# A nanobody against a TusA family sulfurtransferase

The target is a bacterial sulfurtransferase of the TusA family.

Target sequence: MSGSIKPNFFLDISSDFCPMTFVKTKLQLQKMASGEILEVKLSEGEPLESVPENVELDGHKIISIKPNGNDSRVLIKKA

Starting nanobody, numbered sequentially rather than by an antibody scheme: QVQLQESGGGLVQAGGSLRLSCAASGTTIRYFAFGWYRQAPGKERELVAGISDRGRAGYADSVKSRFTISRDNAKNTVYLQMNSLKPEDTAVYYCAAWDLRRGGETYWGQGTQVTVSS

Predicted starting complex, target first:
Amino acid sequence: MSGSIKPNFFLDISSDFCPMTFVKTKLQLQKMASGEILEVKLSEGEPLESVPENVELDGHKIISIKPNGNDSRVLIKKA
Amino acid sequence: QVQLQESGGGLVQAGGSLRLSCAASGTTIRYFAFGWYRQAPGKERELVAGISDRGRAGYADSVKSRFTISRDNAKNTVYLQMNSLKPEDTAVYYCAAWDLRRGGETYWGQGTQVTVSS
Repeated sequence: MSGSIKPNFFLDISSDFCPMTFVKTKLQLQKMASGEILEVKLSEGEPLESVPENVELDGHKIISIKPNGNDSRVLIKKA
Repeated sequence: QVQLQESGGGLVQAGGSLRLSCAASGTTIRYFAFGWYRQAPGKERELVAGISDRGRAGYADSVKSRFTISRDNAKNTVYLQMNSLKPEDTAVYYCAAWDLRRGGETYWGQGTQVTVSS
């Protein structure tokens, strides 16, 4: 179940905005090994639409997107 | 060794303008993203403007329409044009950079003081 997956890394970009939201996510993923899991905390709105889209364009997999109050948690598997 | 040097800060009256520069050395900035952060006394450093390697810019709501970030890759320099300045814009402004090819830690400049008097 996706809710039981434990991420290897955590990134809080809830105080960032485009393009820095994707920039910081990309930089974190670049430091990770294939198959590792990143949990990203981001604000709703544009970041929630653009970050998963850009991550998938870079070839990574979105495992889940879950609301958490005024932000969301996105789990990403490094390709 | 990548180094960032901010310039252009100073004292200005409310309603005035300043242009900050962030000159990079030790690399070409073609594959870098940049951000301008500011820190007022007793507050956390906050992102106010960012620009991607391809020139896409974004802004904090508090500075939107008044500040403009830009880059000139030929001059290896990033700019922050600050118009309609307010006393609450008073802070030390820091240039931050990220190498999008390699990942890693943030490169920081030493900061430049901006003081807006009422």

All structures and binding outcomes here are computed, and none is measured.

## The CDRs against the target's helical face

The first design swaps in A33F, G50S and R102T, and the short version is much worse predicted binding than the starting nanobody, our reference. Binder A33 rests against target V23, while G50 grazes target F17, P19 and M20, and R102 grazes target Q30. The variant has no reliable pose. Phenylalanine may crowd a space suited to a methyl group, but the swaps cannot be separated.

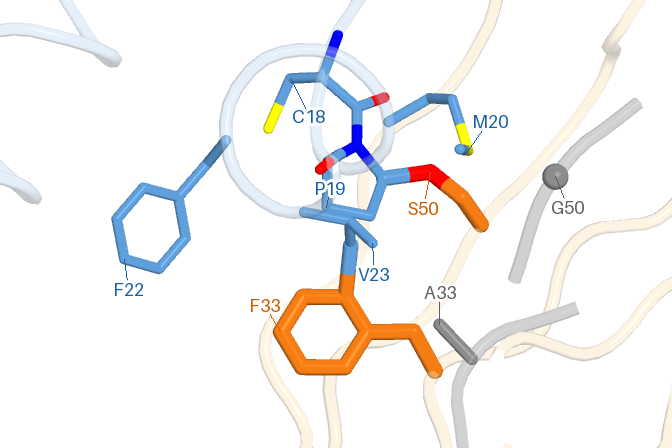
A33F and G50S near target P19, M20 and V23, with old side chains gray, new ones orange and target residues blue. Only one of the repeated predictions is pictured each time, with dashes for its possible hydrogen bonds; the discussion ignores those that don't recur across predictions.

The R56T, G103V, G104Q variant is predicted to bind far less tightly than the reference. Binder R56 and G104 make only glancing contacts, but the G103 backbone hydrogen-bonds to target Q30. No convincing complex emerges, perhaps because replacing both glycines restricts how CDR3 can bend.

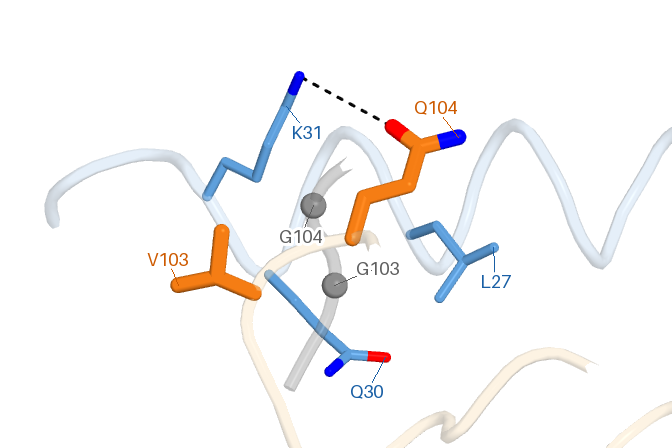
G103V and G104Q beside target L27, Q30 and K31.

With W98R alone, the binder is expected to rank far below the reference. This CDR3 tryptophan lies against target M20, K24 and L27, and with arginine the pose becomes uncertain. A positive charge probably suits neither the greasy methionine and leucine nor the nearby lysine.

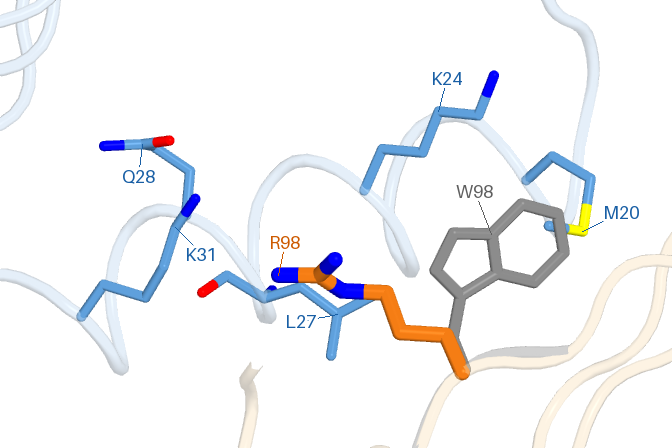
W98R laid onto the reference pose, near target M20, K24 and L27.

## CDR2, the target loop and the neighboring helix

G58W is worth a look, because it impairs predicted binding. The CDR2 glycine skims target F17, C18 and P19, whereas tryptophan presses on F17 and C18, and the nanobody shifts. Binder A33 moves from target V23 to P19, S52 meets target F22, and D53 forms a salt bridge with target K26. In the framework, Y37 loses its hydrogen bond to target K24 and L47 leaves target D16. The new contacts apparently fail to repay those losses.

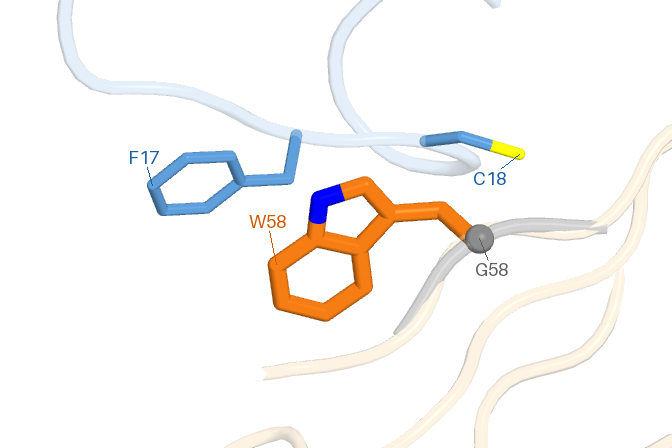
G58W against target F17 and C18, with the old binder laid onto the new pose.

For A33L, G58M and W98L, the short version is much weaker predicted binding, with no dependable pose. Leucine keeps position 98 hydrophobic but offers target M20, K24 and L27 no broad ring. The added bulk at binder positions 33 and 58 could matter just as much.

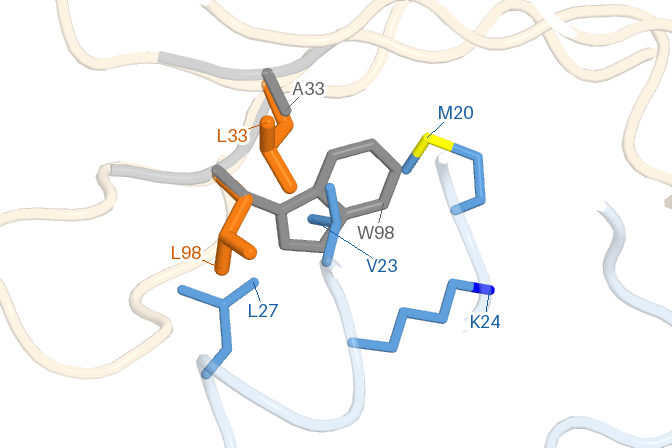
W98L and A33L overlaid on the reference pose, near target M20, V23, K24 and L27.

The F34L, I51L, Y59M variant is expected to bind about as tightly as the reference, which stays. All three positions only brush the target's F17 to M20 stretch, before and after. The pose shifts: binder A33 trades target V23 for P19, Y37 loses target K24, and L47 loses target D16. New packing of binder R54 on target L57 and binder R56 on target E46 may compensate.

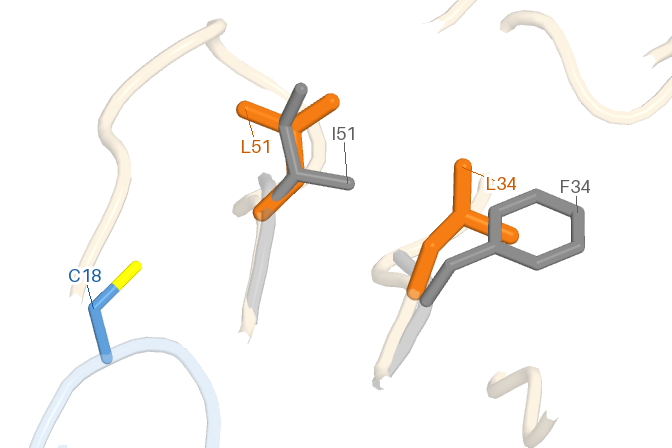
I51L and F34L near target C18, with the old binder laid onto the new pose.

With A33I, R56Y and L100V, the binder is predicted to fall far below the reference and cannot be placed with confidence. Binder L100 ordinarily contacts target L27 and makes a backbone hydrogen bond to target Q30. Beta-branched side chains, bulky close to the backbone, may fit poorly here and at position 33.

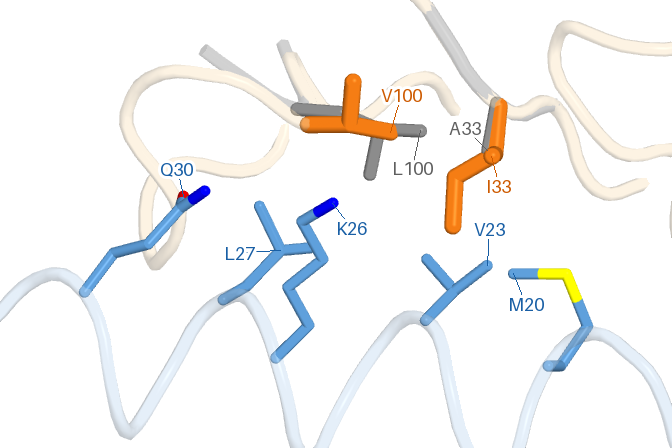
A33I and L100V overlaid on the reference pose, near target V23, L27 and Q30.

G58Y deserves a look, because it sharply weakens modelled binding. Where glycine lightly touches target F17, C18 and P19, tyrosine leaves no trustworthy pose. There seems to be little room for a ring, though the contacts do not explain why tyrosine fares worse than the larger tryptophan.

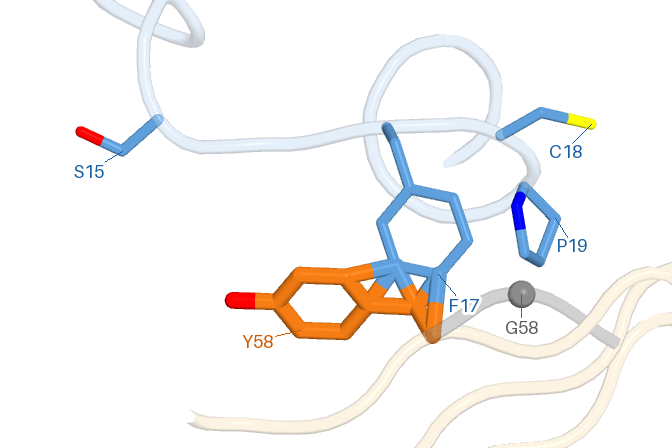
G58Y beside target F17, C18 and P19.

## Contacts spanning the target loop and helix

The short version for L100V alone: much worse computed binding. The variant has no settled pose, and the shorter valine may fail to reach target L27 or may disturb the backbone bond to target Q30. This swap could by itself account for the earlier result with A33I and R56Y.

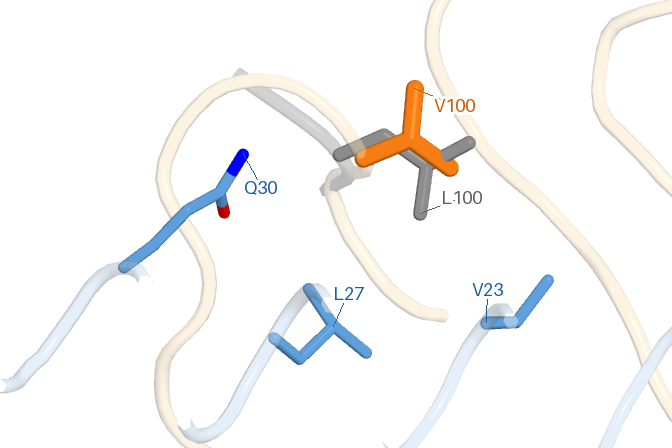
L100V laid onto the reference pose, near target V23, L27 and Q30.

The complex carrying A33I, G58I and R101Q is predicted to be far weaker than the reference, and its geometry is uncertain. Binder R101 scarcely reaches target Q30, so I would sooner suspect the isoleucines of crowding target V23 and the F17 loop.

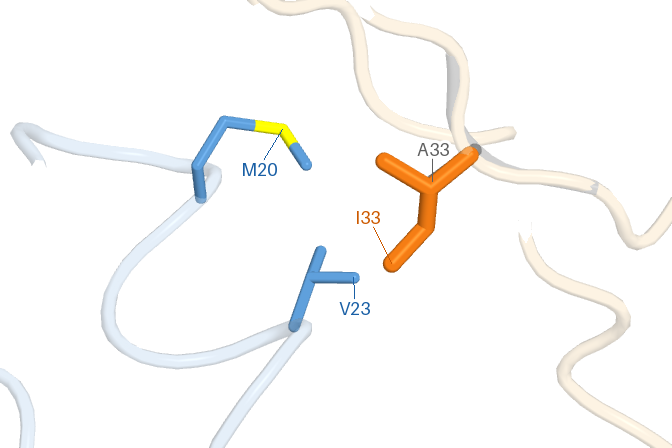
A33I overlaid on the reference pose, near target M20 and V23.

With G58I, Y59W and G103N, the binder is expected to rank far beneath the reference, again without a credible pose. Two swaps add bulk beside target F17, and the third replaces the glycine whose backbone bonds to target Q30. Either region could be responsible.

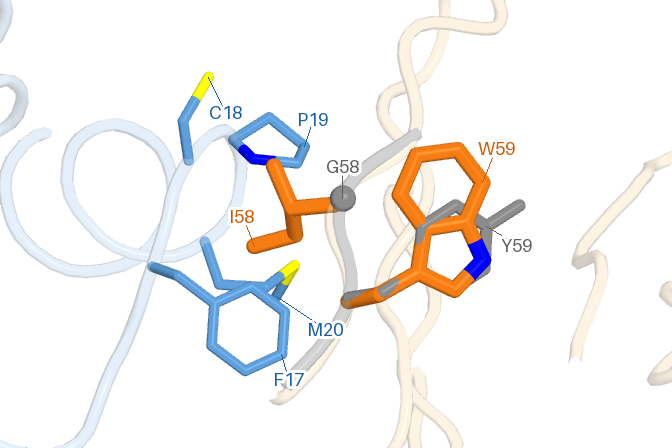
G58I and Y59W laid onto the reference pose, near target F17, C18 and P19.

A33V, Y59M and L100N merit a look, because together they greatly impair predicted binding. No clear pose remains. Y59M appeared earlier in a neutral design, so suspicion falls on the larger valine against target V23 and the polar asparagine against target L27.

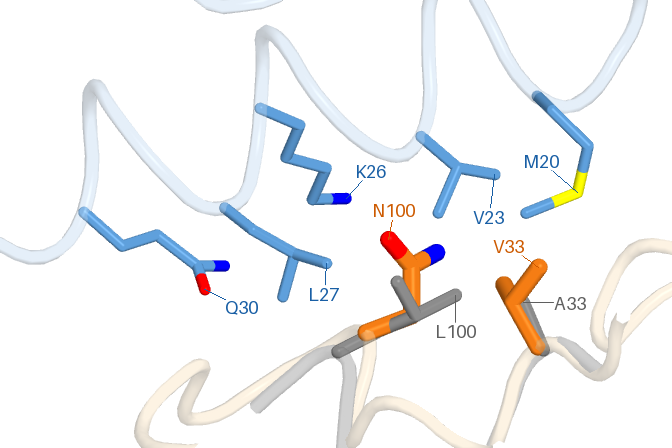
L100N and A33V overlaid on the reference pose, near target V23, L27 and Q30.

For A33V, F34Y and I51T, the verdict is much poorer modelled binding, with the placement unresolved. Binder F34 and I51 hardly contact target M20, so their more polar replacements might act through the nanobody's own packing. Valine may also crowd target V23.

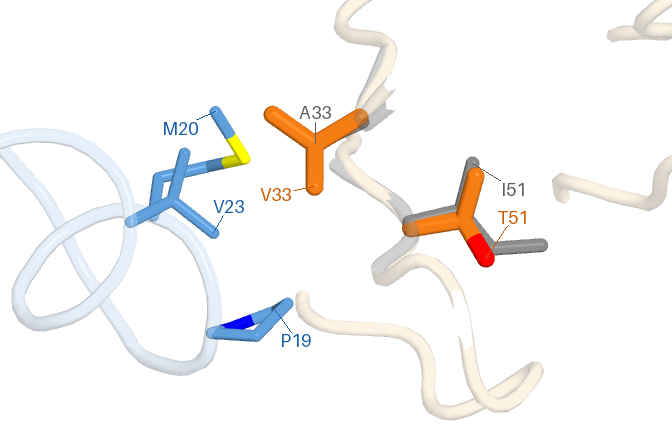
A33V and I51T laid onto the reference pose, near target P19, M20 and V23.

The A33N, A57F, R101K variant is computed to bind much less tightly than the reference and finds no reliable pose. Asparagine would put an amide against hydrophobic target V23, and phenylalanine adds a ring where binder A57 only skims target C18 and P19. Both seem likelier causes than the conservative lysine.

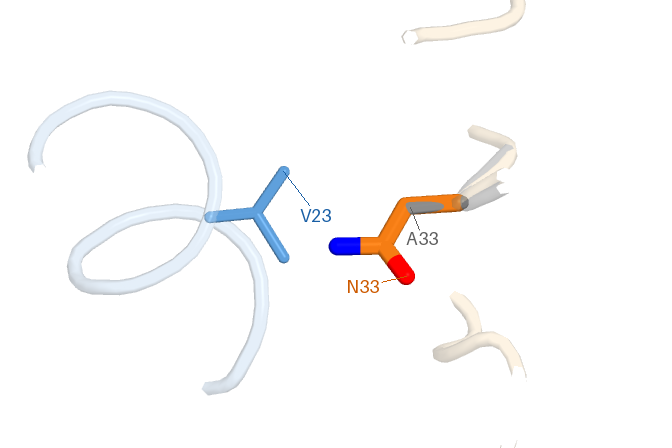
A33N overlaid on the reference pose, beside target V23.

## CDR3 and CDR2 along target P19 to K31

With W98Y, R101L and G104L, the binder is predicted to rank above the reference, and this design takes its place. Binder Y98 keeps target M20 and L27 and contacts V23 instead of K24. L104 packs against target K31, which glycine only grazed, while L101 stays at the fringe of target Q30. Binder L100 moves from target L27 to V23 and gives up its bond to Q30. Keeping a ring while adding nonpolar contact plausibly helps, but no single swap can take the credit.

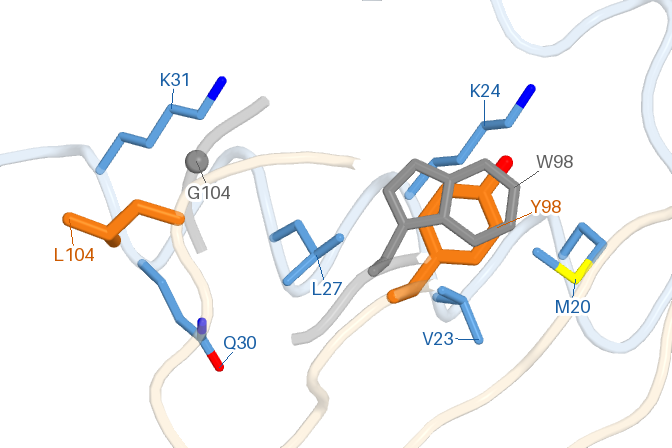
W98Y and G104L against target M20, V23, L27 and K31.

F34L, R56M and L104P are worth a look, because they leave predicted binding about level with the new reference, and they are not kept. Proline preserves the packing against target K31, and L34 remains marginal to target M20. Binder R56 leans on target C18 in this reference, whereas methionine only brushes it, at no evident net cost.

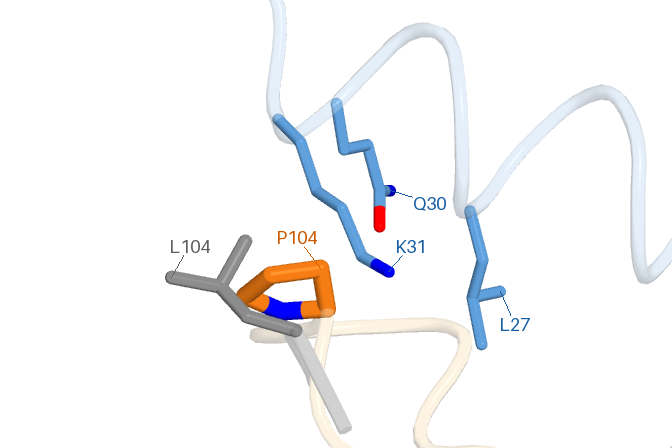
L104P near target L27, Q30 and K31.

The short version for S52D: better predicted binding, so it joins the reference. Both serine and aspartate sit against target P19, and binder R56 loses its packing on target C18. The gain belongs to this one swap, but the contacts do not explain it.

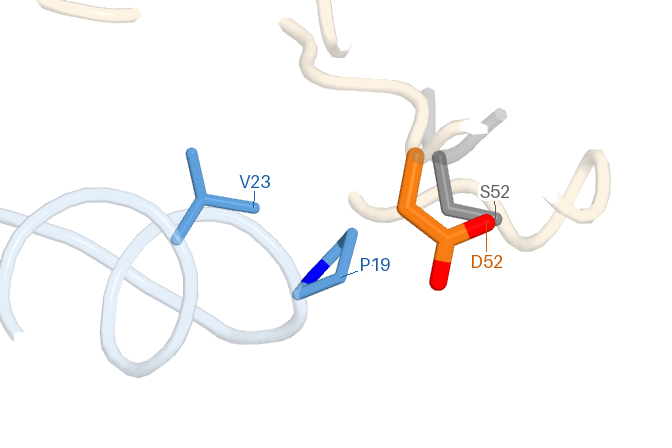
S52D beside target P19 and V23.

The G50R, G103Y, L104V variant is predicted to bind far less tightly than the updated reference, with no dependable pose. Beforehand, binder G50 grazes target F17, P19 and M20, G103 grazes target L27, Q30 and K31, and L104 now only brushes K31. Large side chains at the two glycines may simply lack room.

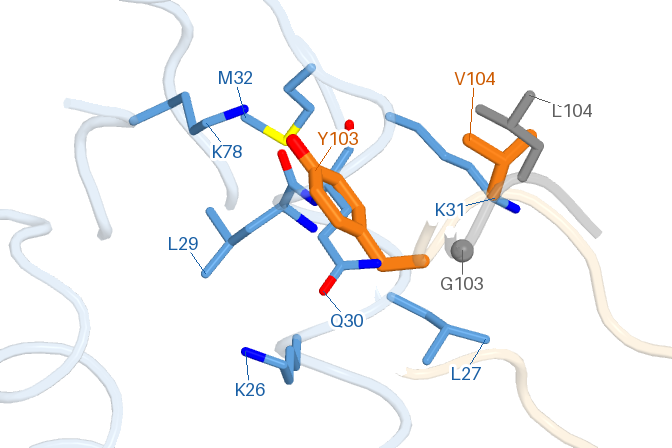
G103Y and L104V laid onto the reference pose, near target L27, Q30 and K31.

## The whole interface

The best design carries W98Y, R101L, G104L and S52D. It is predicted to bind far better than the start, and its modelled interface is moderately confident.

Final sequence: QVQLQESGGGLVQAGGSLRLSCAASGTTIRYFAFGWYRQAPGKERELVAGIDDRGRAGYADSVKSRFTISRDNAKNTVYLQMNSLKPEDTAVYYCAAYDLLRGLETYWGQGTQVTVSS

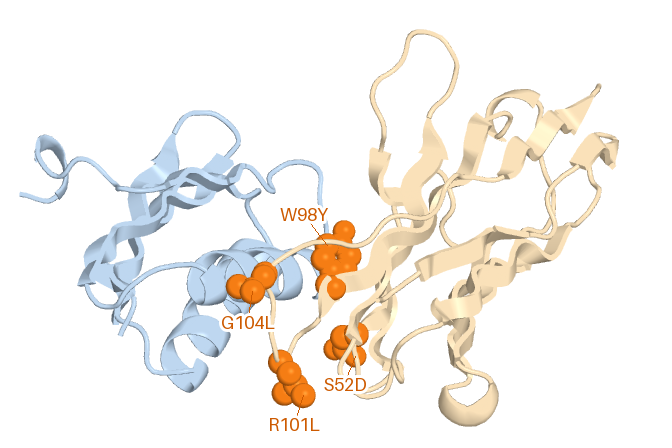
The final complex, with the target pale blue, the binder pale orange and side chains that differ from the start as orange spheres.

The predictions favor a binder that covers the target's largely nonpolar helical face. That means an aromatic ring at binder position 98 against target M20, V23, K24 and L27, and leucine at 100 against target V23 and K26. Aspartate is preferred to serine at 52, beside target P19, and leucine or proline appears acceptable at 104. In the framework, L47 and A60 cover target F17 and Y37 hydrogen-bonds to target K24, though none of the three is varied.

The predictions disfavor arginine at 98, valine at 100 and large rings at 58. Alanine at 33 and glycine at 50 and 103 also look best left alone, with less certainty, since they are only ever replaced alongside other swaps. A small residue that hardly touches this target does not necessarily mark a space to fill.